Changing an antibody Fv against a Sphingomonas TonB C-terminal domain-containing protein

Target, a TonB C-terminal domain-containing protein from Sphingomonas: MLQAVLTFALLASAGKATSAQLISVQLDYPPTALRARSEGVVAFEVKLAKNGKVIGCRVTQTSDHADLDQQTCSQLRKTAQFKPALDLMGKPVSTTYAGRLRWQLPRSAPETVPVTVPQ

Starting antibody Fv: VH: EVQLVQSGAEVKKPGASVKVSCKASGYIFTSYYLHWVRQAPGQGLEWIGGIQPGDGITKYRQKFQGRVTMTADTSTSTVYMELSSLRSEDTAVYYCARLVPWADDDNYDDDKDVWGQGTLVTVSS VL: DVQVTQSPSSLSASVGDRVTITCRSSQSPPPYNGNYYLSWYLHKPGKAPQLLIYEASTRASGVPDRFSGSGSGTDFTLTISSLQPEDFATYYCMQDRYNLLTFGQGTKVEIK

This is the structural model for those sequences.
């Protein structure tokens, strides 16, 4: 009787469903946008596999710069690392993730802006 | 297993407001836009707007701008659509929907539209 | 706002007929990836709309092969190769542009 009550209490405190989390993404400024000094925010949706891999991407709000929009999905597909979404039982599930990326040029030093080459 | 369950039918007078709820289950609520679409008698489908519950961003069709407000409650996985200054032309069945308007790899099994059962709103003088 | 126009508004057909419905949008898809976010829906009274085609030409899961979509830019077509009794319904195209959705006015397909 006492063990059954404790087991039920532990099951009642089992985990909650969790959203996917963006851990990291590499943002290499597109050369055309860098030369034009384009800046902006791109809203996006990605589709994530159960392992957190990006298997689809689209822009949902333009930065008003097509090269920044295109680079956003290119970088997300190639370099993004996500924690998977989990169901109520803690199992990984495929899902969609909505987010925003800000493309912003350095505000100091007149040196050449570094461009990180995607791997 | 993915379900959208809407609140019941409403009868309203012109000039009033209506608030329709849509409770989501079976998926990660904050990861998808939810859209509201209506159909008036004898008319076609009309998009009203949508909300992303994760960040609260809303987009509304221009003709509803200023009359519609969409909100989300992540603790109950429920979206609300409030339409104010009701007119007889607002008499319609209102649907909430999780729409998937783009392809993915063949391993993505949540690419189905999910529609609520519809909520009849009647506006009569 | 984007405007989406279907043609025809209605048509009469017999079982076995080939049916073609066209959809024209006032704006092309966003330039960033070239994908067309245009969908086709089937709708019957008292039921929720049913997705048939998405991204202009991709058939939704469980949709019969007789349904096909084509087109690019601003002009799109739904084809039903051999009309079946269950296909008498109203059909809508819908464009998704930056999560702003626009339905066409609909095409009612009626039994002849």

The site lies mostly on the target's strands, around E45 to K47, I55 to Q61 and T95 to R100, with nearby loops and a helix at its edge. Antibody residues always carry VH or VL, and all others belong to the target. Numbering is sequential along each chain and follows no antibody scheme.

All structures and outcomes here are computed, and none has been checked by experiment. Each trial changes the best design so far, called the parent, and is compared with it.

Trial 1. Does VH Q52Y + VH W102F do anything to binding at all?

Prediction: Yes, it strengthens it. In CDR-H2, the glutamine only rests against target A98, while the tyrosine also hydrogen-bonds to its backbone. In CDR-H3, the smaller phenylalanine keeps the tryptophan's contacts with G56, C57 and R58 but gives up E45 to K47. Elsewhere, VH D104 gains a backbone hydrogen bond with I55, and CDR-H1 loses bonds to S19, T95 and T96. Neither change can be credited alone, and both are carried forward.

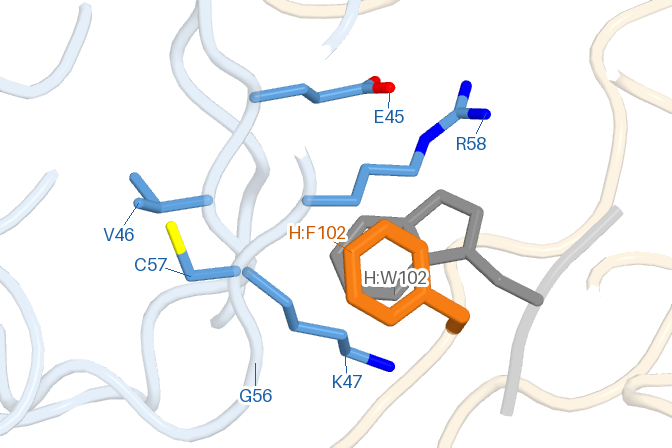
VH W102F beside target E45 to K47 and G56 to R58, with the old side chain gray, the new one orange and target residues blue. Each close-up shows one of several predicted models, with close polar atoms joined by dashes; some don't hold up in repeat predictions, and the text doesn't count them.

Trial 2. Is binding better after VH Y52H + VH F102W, or not?

Prediction: It is far worse, and the parent stays. The tyrosine bonded to A98 and the phenylalanine against G56 to R58 are both replaced, and the modelled complex is too uncertain to read new contacts from. The starting design accommodates VH W102, which casts suspicion on the histidine, though only by inference.

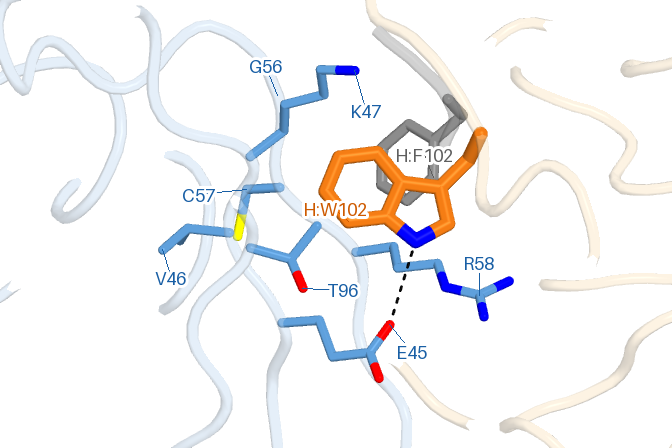
VH F102W with target E45 to K47, G56 to R58 and T96.

Trial 3. How does VH P101L + VL N33Y + VL R97Y compare with the parent in affinity?

Prediction: It outperforms the parent and replaces it. In CDR-H3, the proline lies against K47 and T96, whereas the leucine meets R58. In CDR-L1, the asparagine has no lasting partner, but VL Y33 reaches C73 and R77 on the helix and hydrogen-bonds to the S74 backbone. VL position 97, in CDR-L3, makes no stable contact either way. VH F102 also gains a backbone hydrogen bond to K47, perhaps because removing proline frees the loop, but the changes' separate contributions are unknown.

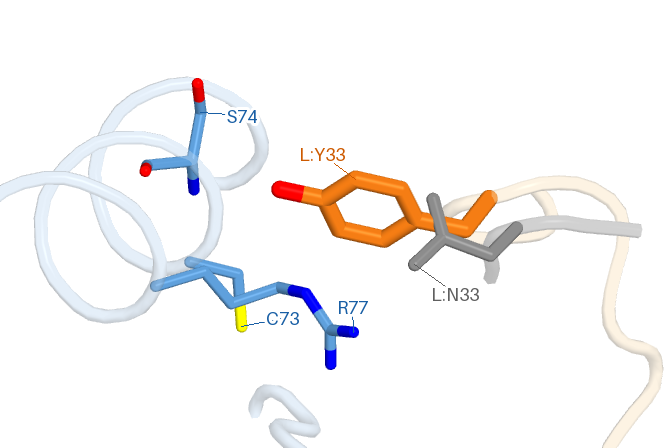
VL N33Y with target C73, S74 and R77.

Trial 4. How does VH L101Y alter the way the antibody recognises the target?

Prediction: Recognition worsens, so the leucine stays. Both side chains lie against R58, and the contacts do not explain the difference. A rigid aromatic ring may fit this part of CDR-H3 less comfortably.

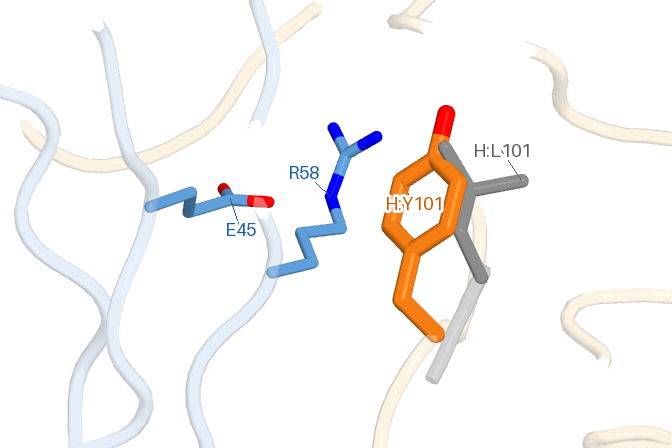
VH L101Y with target E45 and R58.

Trial 5. Does VH T30Y + VL Y33S + VL Y98V have any effect on binding?

Prediction: Yes, it weakens it greatly, and nothing is kept. In CDR-H1, VH Y30 turns a glancing contact with S19 into hydrogen bonds to the A17 and S19 backbones. However, VL S33 lets go of the helix, and in CDR-L3, VL V98 meets T60 and Q61 where the tyrosine meets V59 and T62. VH K59 also loses its bond to the T60 backbone. The losses seem to outweigh the new bonds.

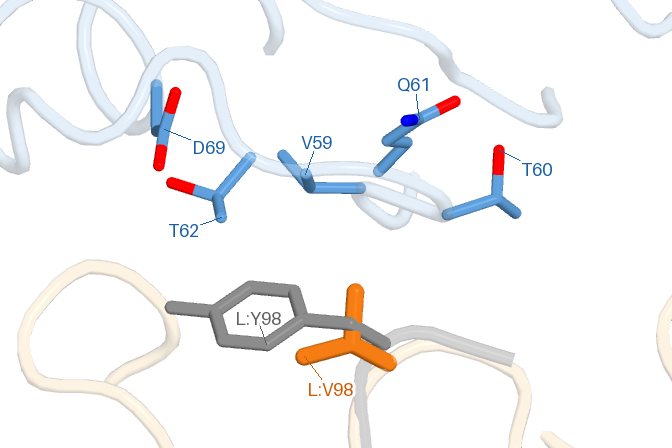
VL Y98V with target V59 to T62 and D69.

Trial 6. Does VH Y32S + VH Y33N make binding better, or not?

Prediction: No, it makes it much worse, and both CDR-H1 tyrosines stay. VH Y32 covers T95 and T96, while serine offers only a hydrogen bond to T96. VH Y33 spans E45 and A98, while asparagine just grazes E45. The bond from VH K59 to T60 goes too. Small polar groups probably cannot replace the broad surface these rings lay across the strands.

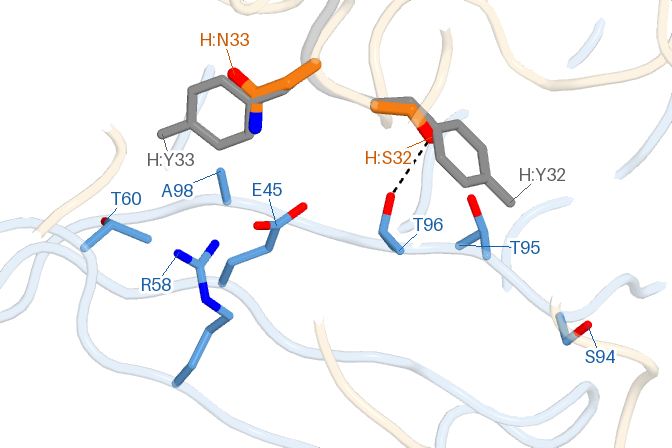
VH Y32S + VH Y33N with target residues including E45, T95, T96 and A98.

Trial 7. How does the affinity of VL Y33D compare with the parent's?

Prediction: It exceeds the parent's, and the aspartate is carried forward. The tyrosine's contacts with C73, S74 and R77 disappear, the aspartate finds no steady partner, and VL Y98 adds a contact with Q61. This hardly explains the gain. A negative charge may suit the neighbourhood of the positive R77, and the ring's contacts appear dispensable.

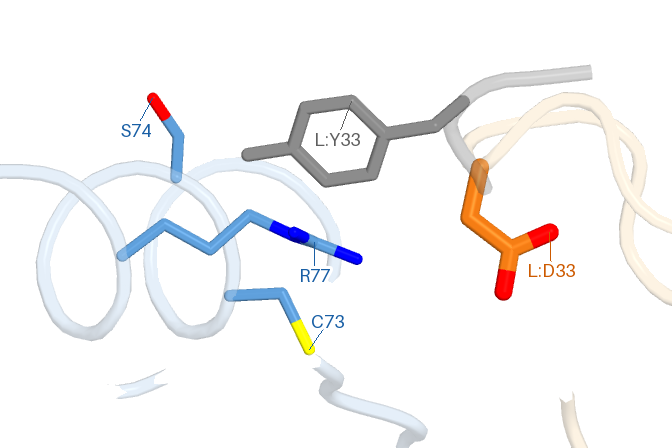
VL Y33D with target C73, S74 and R77.

Trial 8. What does VH Y108L + VL Y98T + VL N99D do to recognition of the target?

Prediction: Recognition worsens sharply, and the parent stands. In CDR-H3, VH position 108 trades contact with K47 for I55. VL D99 turns a hydrogen bond to R58 into a salt bridge and stays against T60. VL T98 only skims T60, where the tyrosine covers V59, Q61 and T62. That lost coverage is a plausible cause, although this trial does not isolate it.

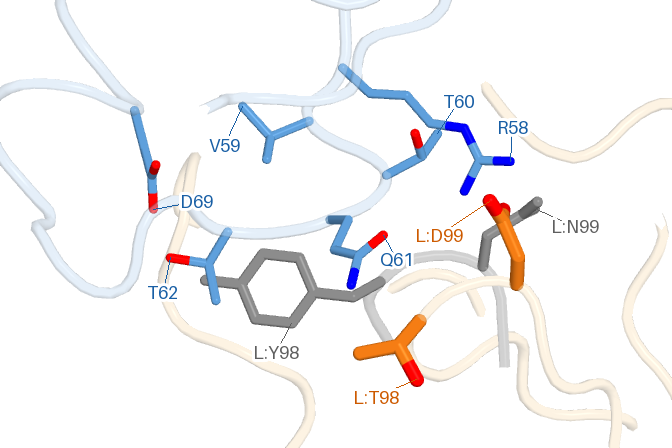
VL Y98T + VL N99D with target R58 to T62 and D69.

Trial 9. Does VH T30N + VH Y32T affect binding at all?

Prediction: Yes, it weakens it severely, and both changes are dropped. VH position 30 shifts from a faint contact with S19 to equally faint ones with A12 and S13. VH T32 scarcely reaches T96, giving up the tyrosine's fit against T95 and T96, which seems the likelier cost. A new salt bridge between VL D33 and R77 does not rescue the design.

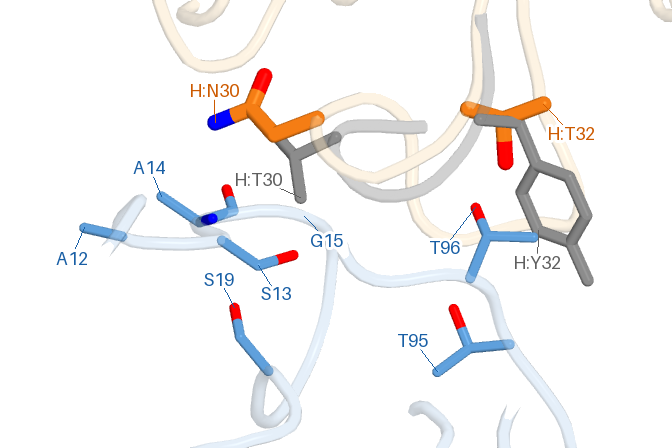
VH T30N + VH Y32T with target A12 to G15, S19, T95 and T96.

Trial 10. Is binding better with VH Y32I + VL Y37R + VL Y98S, or not?

Prediction: It is far worse, so the parent remains. The changes remove rings that rest on T95 and T96, on R58, and on V59, Q61 and T62, respectively. The antibody cannot be placed reliably, leaving the new contacts unknown. VL R37, in CDR-L1, might also repel target R58.

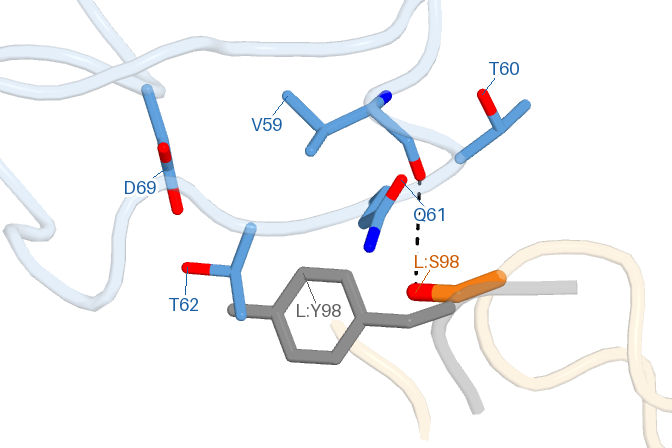
VL Y98S with target V59 to T62 and D69.

Trial 11. Where does VH I28K + VH Y32T stand against the parent in affinity?

Prediction: It falls far short and is set aside. In CDR-H1, the isoleucine sits against S19, while the lysine merely brushes A17 to S19. VH T32 again makes only marginal contact with T96, and VH Y33 loses A98. VL D33 gains contacts with C57 and R77, but these apparently cannot offset a looser CDR-H1.

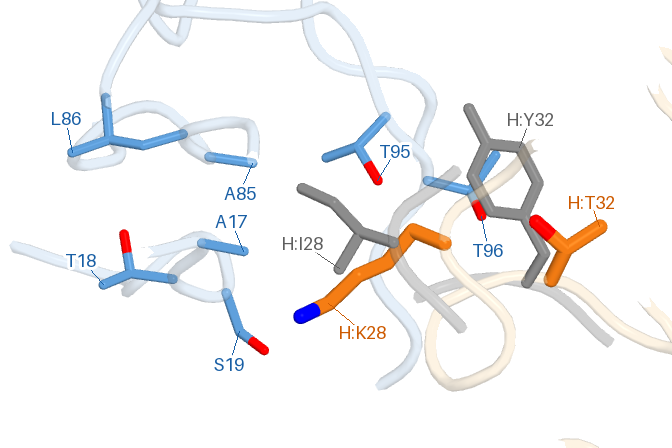
VH I28K + VH Y32T with target A17 to S19, A85, L86, T95 and T96.

Trial 12. How does VH Y33Q alter recognition of the target?

Prediction: Recognition worsens, and the tyrosine is retained. Its ring lies against E45 and A98, whereas glutamine only grazes E45 and R58. This change comes alone, so it shows that the position matters in the model, probably because a flat ring bridges the strands better than a flexible polar chain.

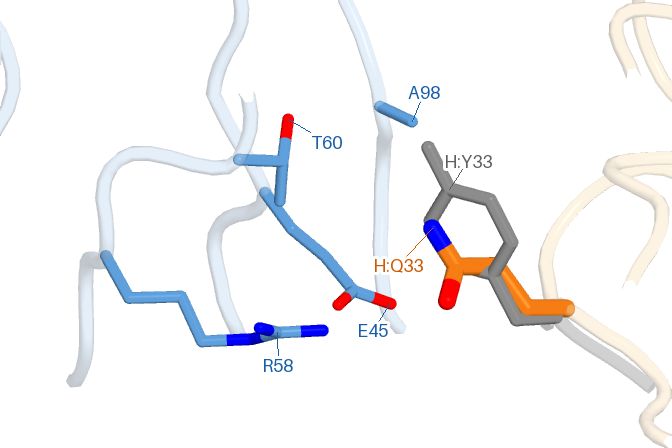
VH Y33Q with target E45, R58, T60 and A98.

Trial 13. Does VH D104P make any difference to binding?

Prediction: Yes, it strengthens it, giving a new parent. The aspartate rests on I55, while the proline only brushes K47 and I55. The gains lie further along CDR-H3, where VH Y108 hydrogen-bonds to the T95 backbone and VH D111 forms a salt bridge with K47. Proline restricts the backbone, so it may hold the loop in a shape that favors these contacts.

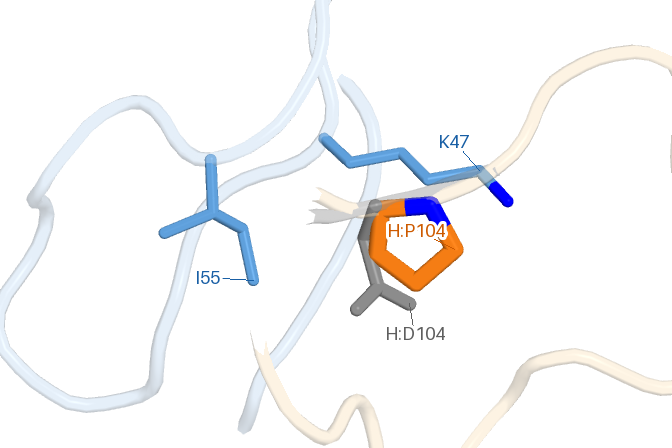
VH D104P with target K47 and I55.

Trial 14. Is binding better after VH D106Y, or not?

Prediction: It is about the same, so the parent stays. Both side chains at this CDR-H3 position make only slight contact with I55. VH P104 and VH D105 settle against K47 and R77, respectively, while VH Y108 loses contacts with K47 and S94 and its bond to T95. These shifts may cancel out.

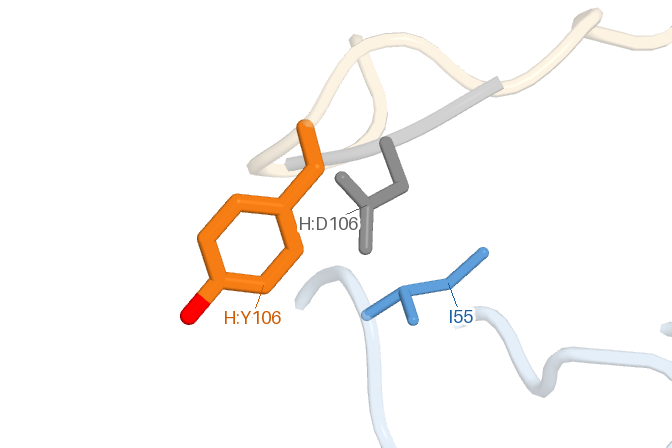
VH D106Y with target I55.

Trial 15. How does VH D105E + VH D110P + VL Y37L compare with the parent in affinity?

Prediction: It falls short and is not kept. VH E105 preserves the backbone bond with I55 and the salt bridge with R77 but no longer nestles against I55. VH position 110, also in CDR-H3, has no stable contact before or after, and VL L37 still meets R58. Elsewhere, VH Y33 loses A98, VH L101 loses R58 and VH Y108 loses its bond to T95. These indirect losses may explain the decline, which comes despite VL D33 pairing with R77.

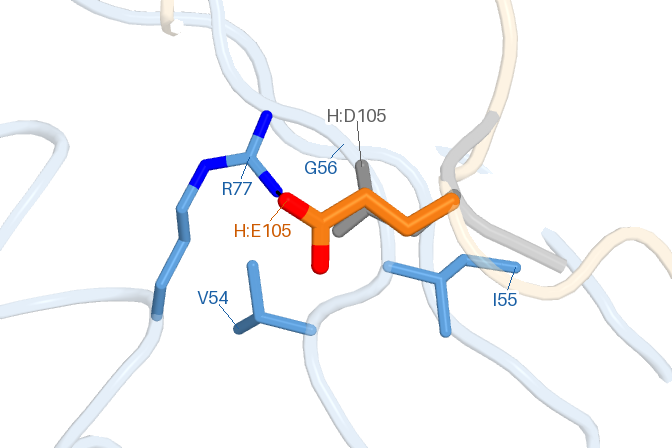
VH D105E with target V54 to G56 and R77.

Trial 16. What happens to recognition of the target with VL Y98T?

Prediction: It becomes far worse, and the tyrosine stays. The ring lies along V59 to T62, whereas threonine hardly reaches T60. The hydrogen bonds from VH K59 to T60 and from VH Y108 to T95 also vanish. Since this change is so costly alone, losing the ring probably contributes to the outcomes of trials 5, 8 and 10.

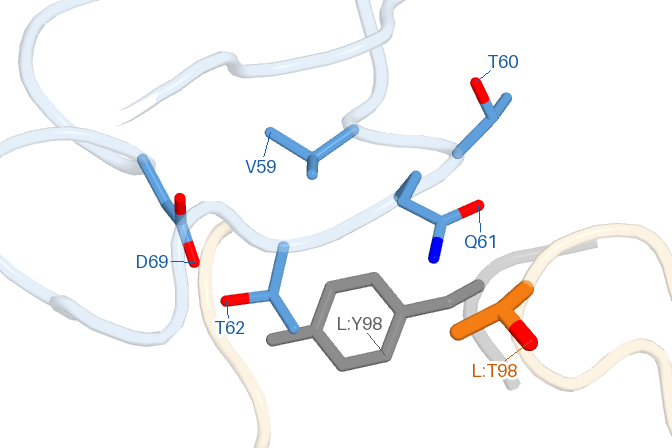
VL Y98T with target V59 to T62 and D69.

The best design comes from trial 13 and is predicted to bind far better than the start, with a confidently modelled interface. It carries VH Q52Y + VH P101L + VH W102F + VH D104P + VL N33D + VL R97Y.

Final design: VH: EVQLVQSGAEVKKPGASVKVSCKASGYIFTSYYLHWVRQAPGQGLEWIGGIYPGDGITKYRQKFQGRVTMTADTSTSTVYMELSSLRSEDTAVYYCARLVLFAPDDNYDDDKDVWGQGTLVTVSS VL: DVQVTQSPSSLSASVGDRVTITCRSSQSPPPYDGNYYLSWYLHKPGKAPQLLIYEASTRASGVPDRFSGSGSGTDFTLTISSLQPEDFATYYCMQDYYNLLTFGQGTKVEIK

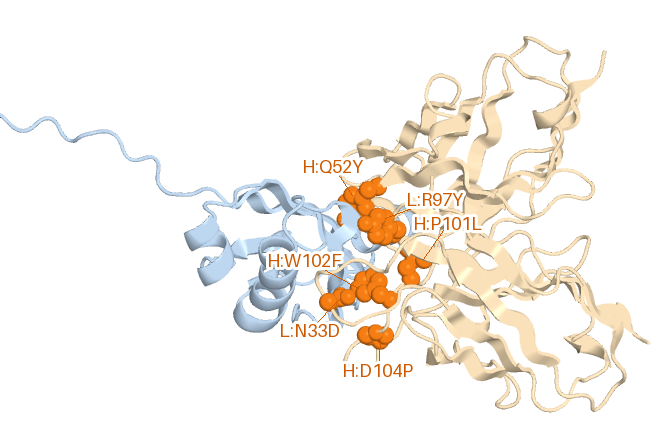
The whole final complex, with the target pale blue, the antibody pale orange and side chains that differ from the start as orange spheres.

Against this target, the predictions favor aromatic rings laid across the strands. Single changes support tyrosine at VL 98, along V59 to T62, and at VH 33, between E45 and A98. VH Y32, over T95 and T96, also looks important, although it is only ever replaced alongside other changes. VH Y52 at A98 and VH F102 at G56 to R58 are favored as a pair.

The favored design surrounds target R58 with VH L101, VH F102, VL Y32, VL Y37, VL D96 and VL N99. Aspartates meet the other positive charges: VH D55 pairs with R100, VH D105 with R77, VH D109 with K50 and VH D111 with K47, though none of these pairs is tested alone. Single changes favor leucine over tyrosine at VH 101, proline over aspartate at VH 104 and aspartate over tyrosine at VL 33, so a ring does not help everywhere. Above all, the predictions argue against shrinking the tyrosines at VH 32, VH 33 and VL 98, even when a new hydrogen bond or salt bridge appears in the same design.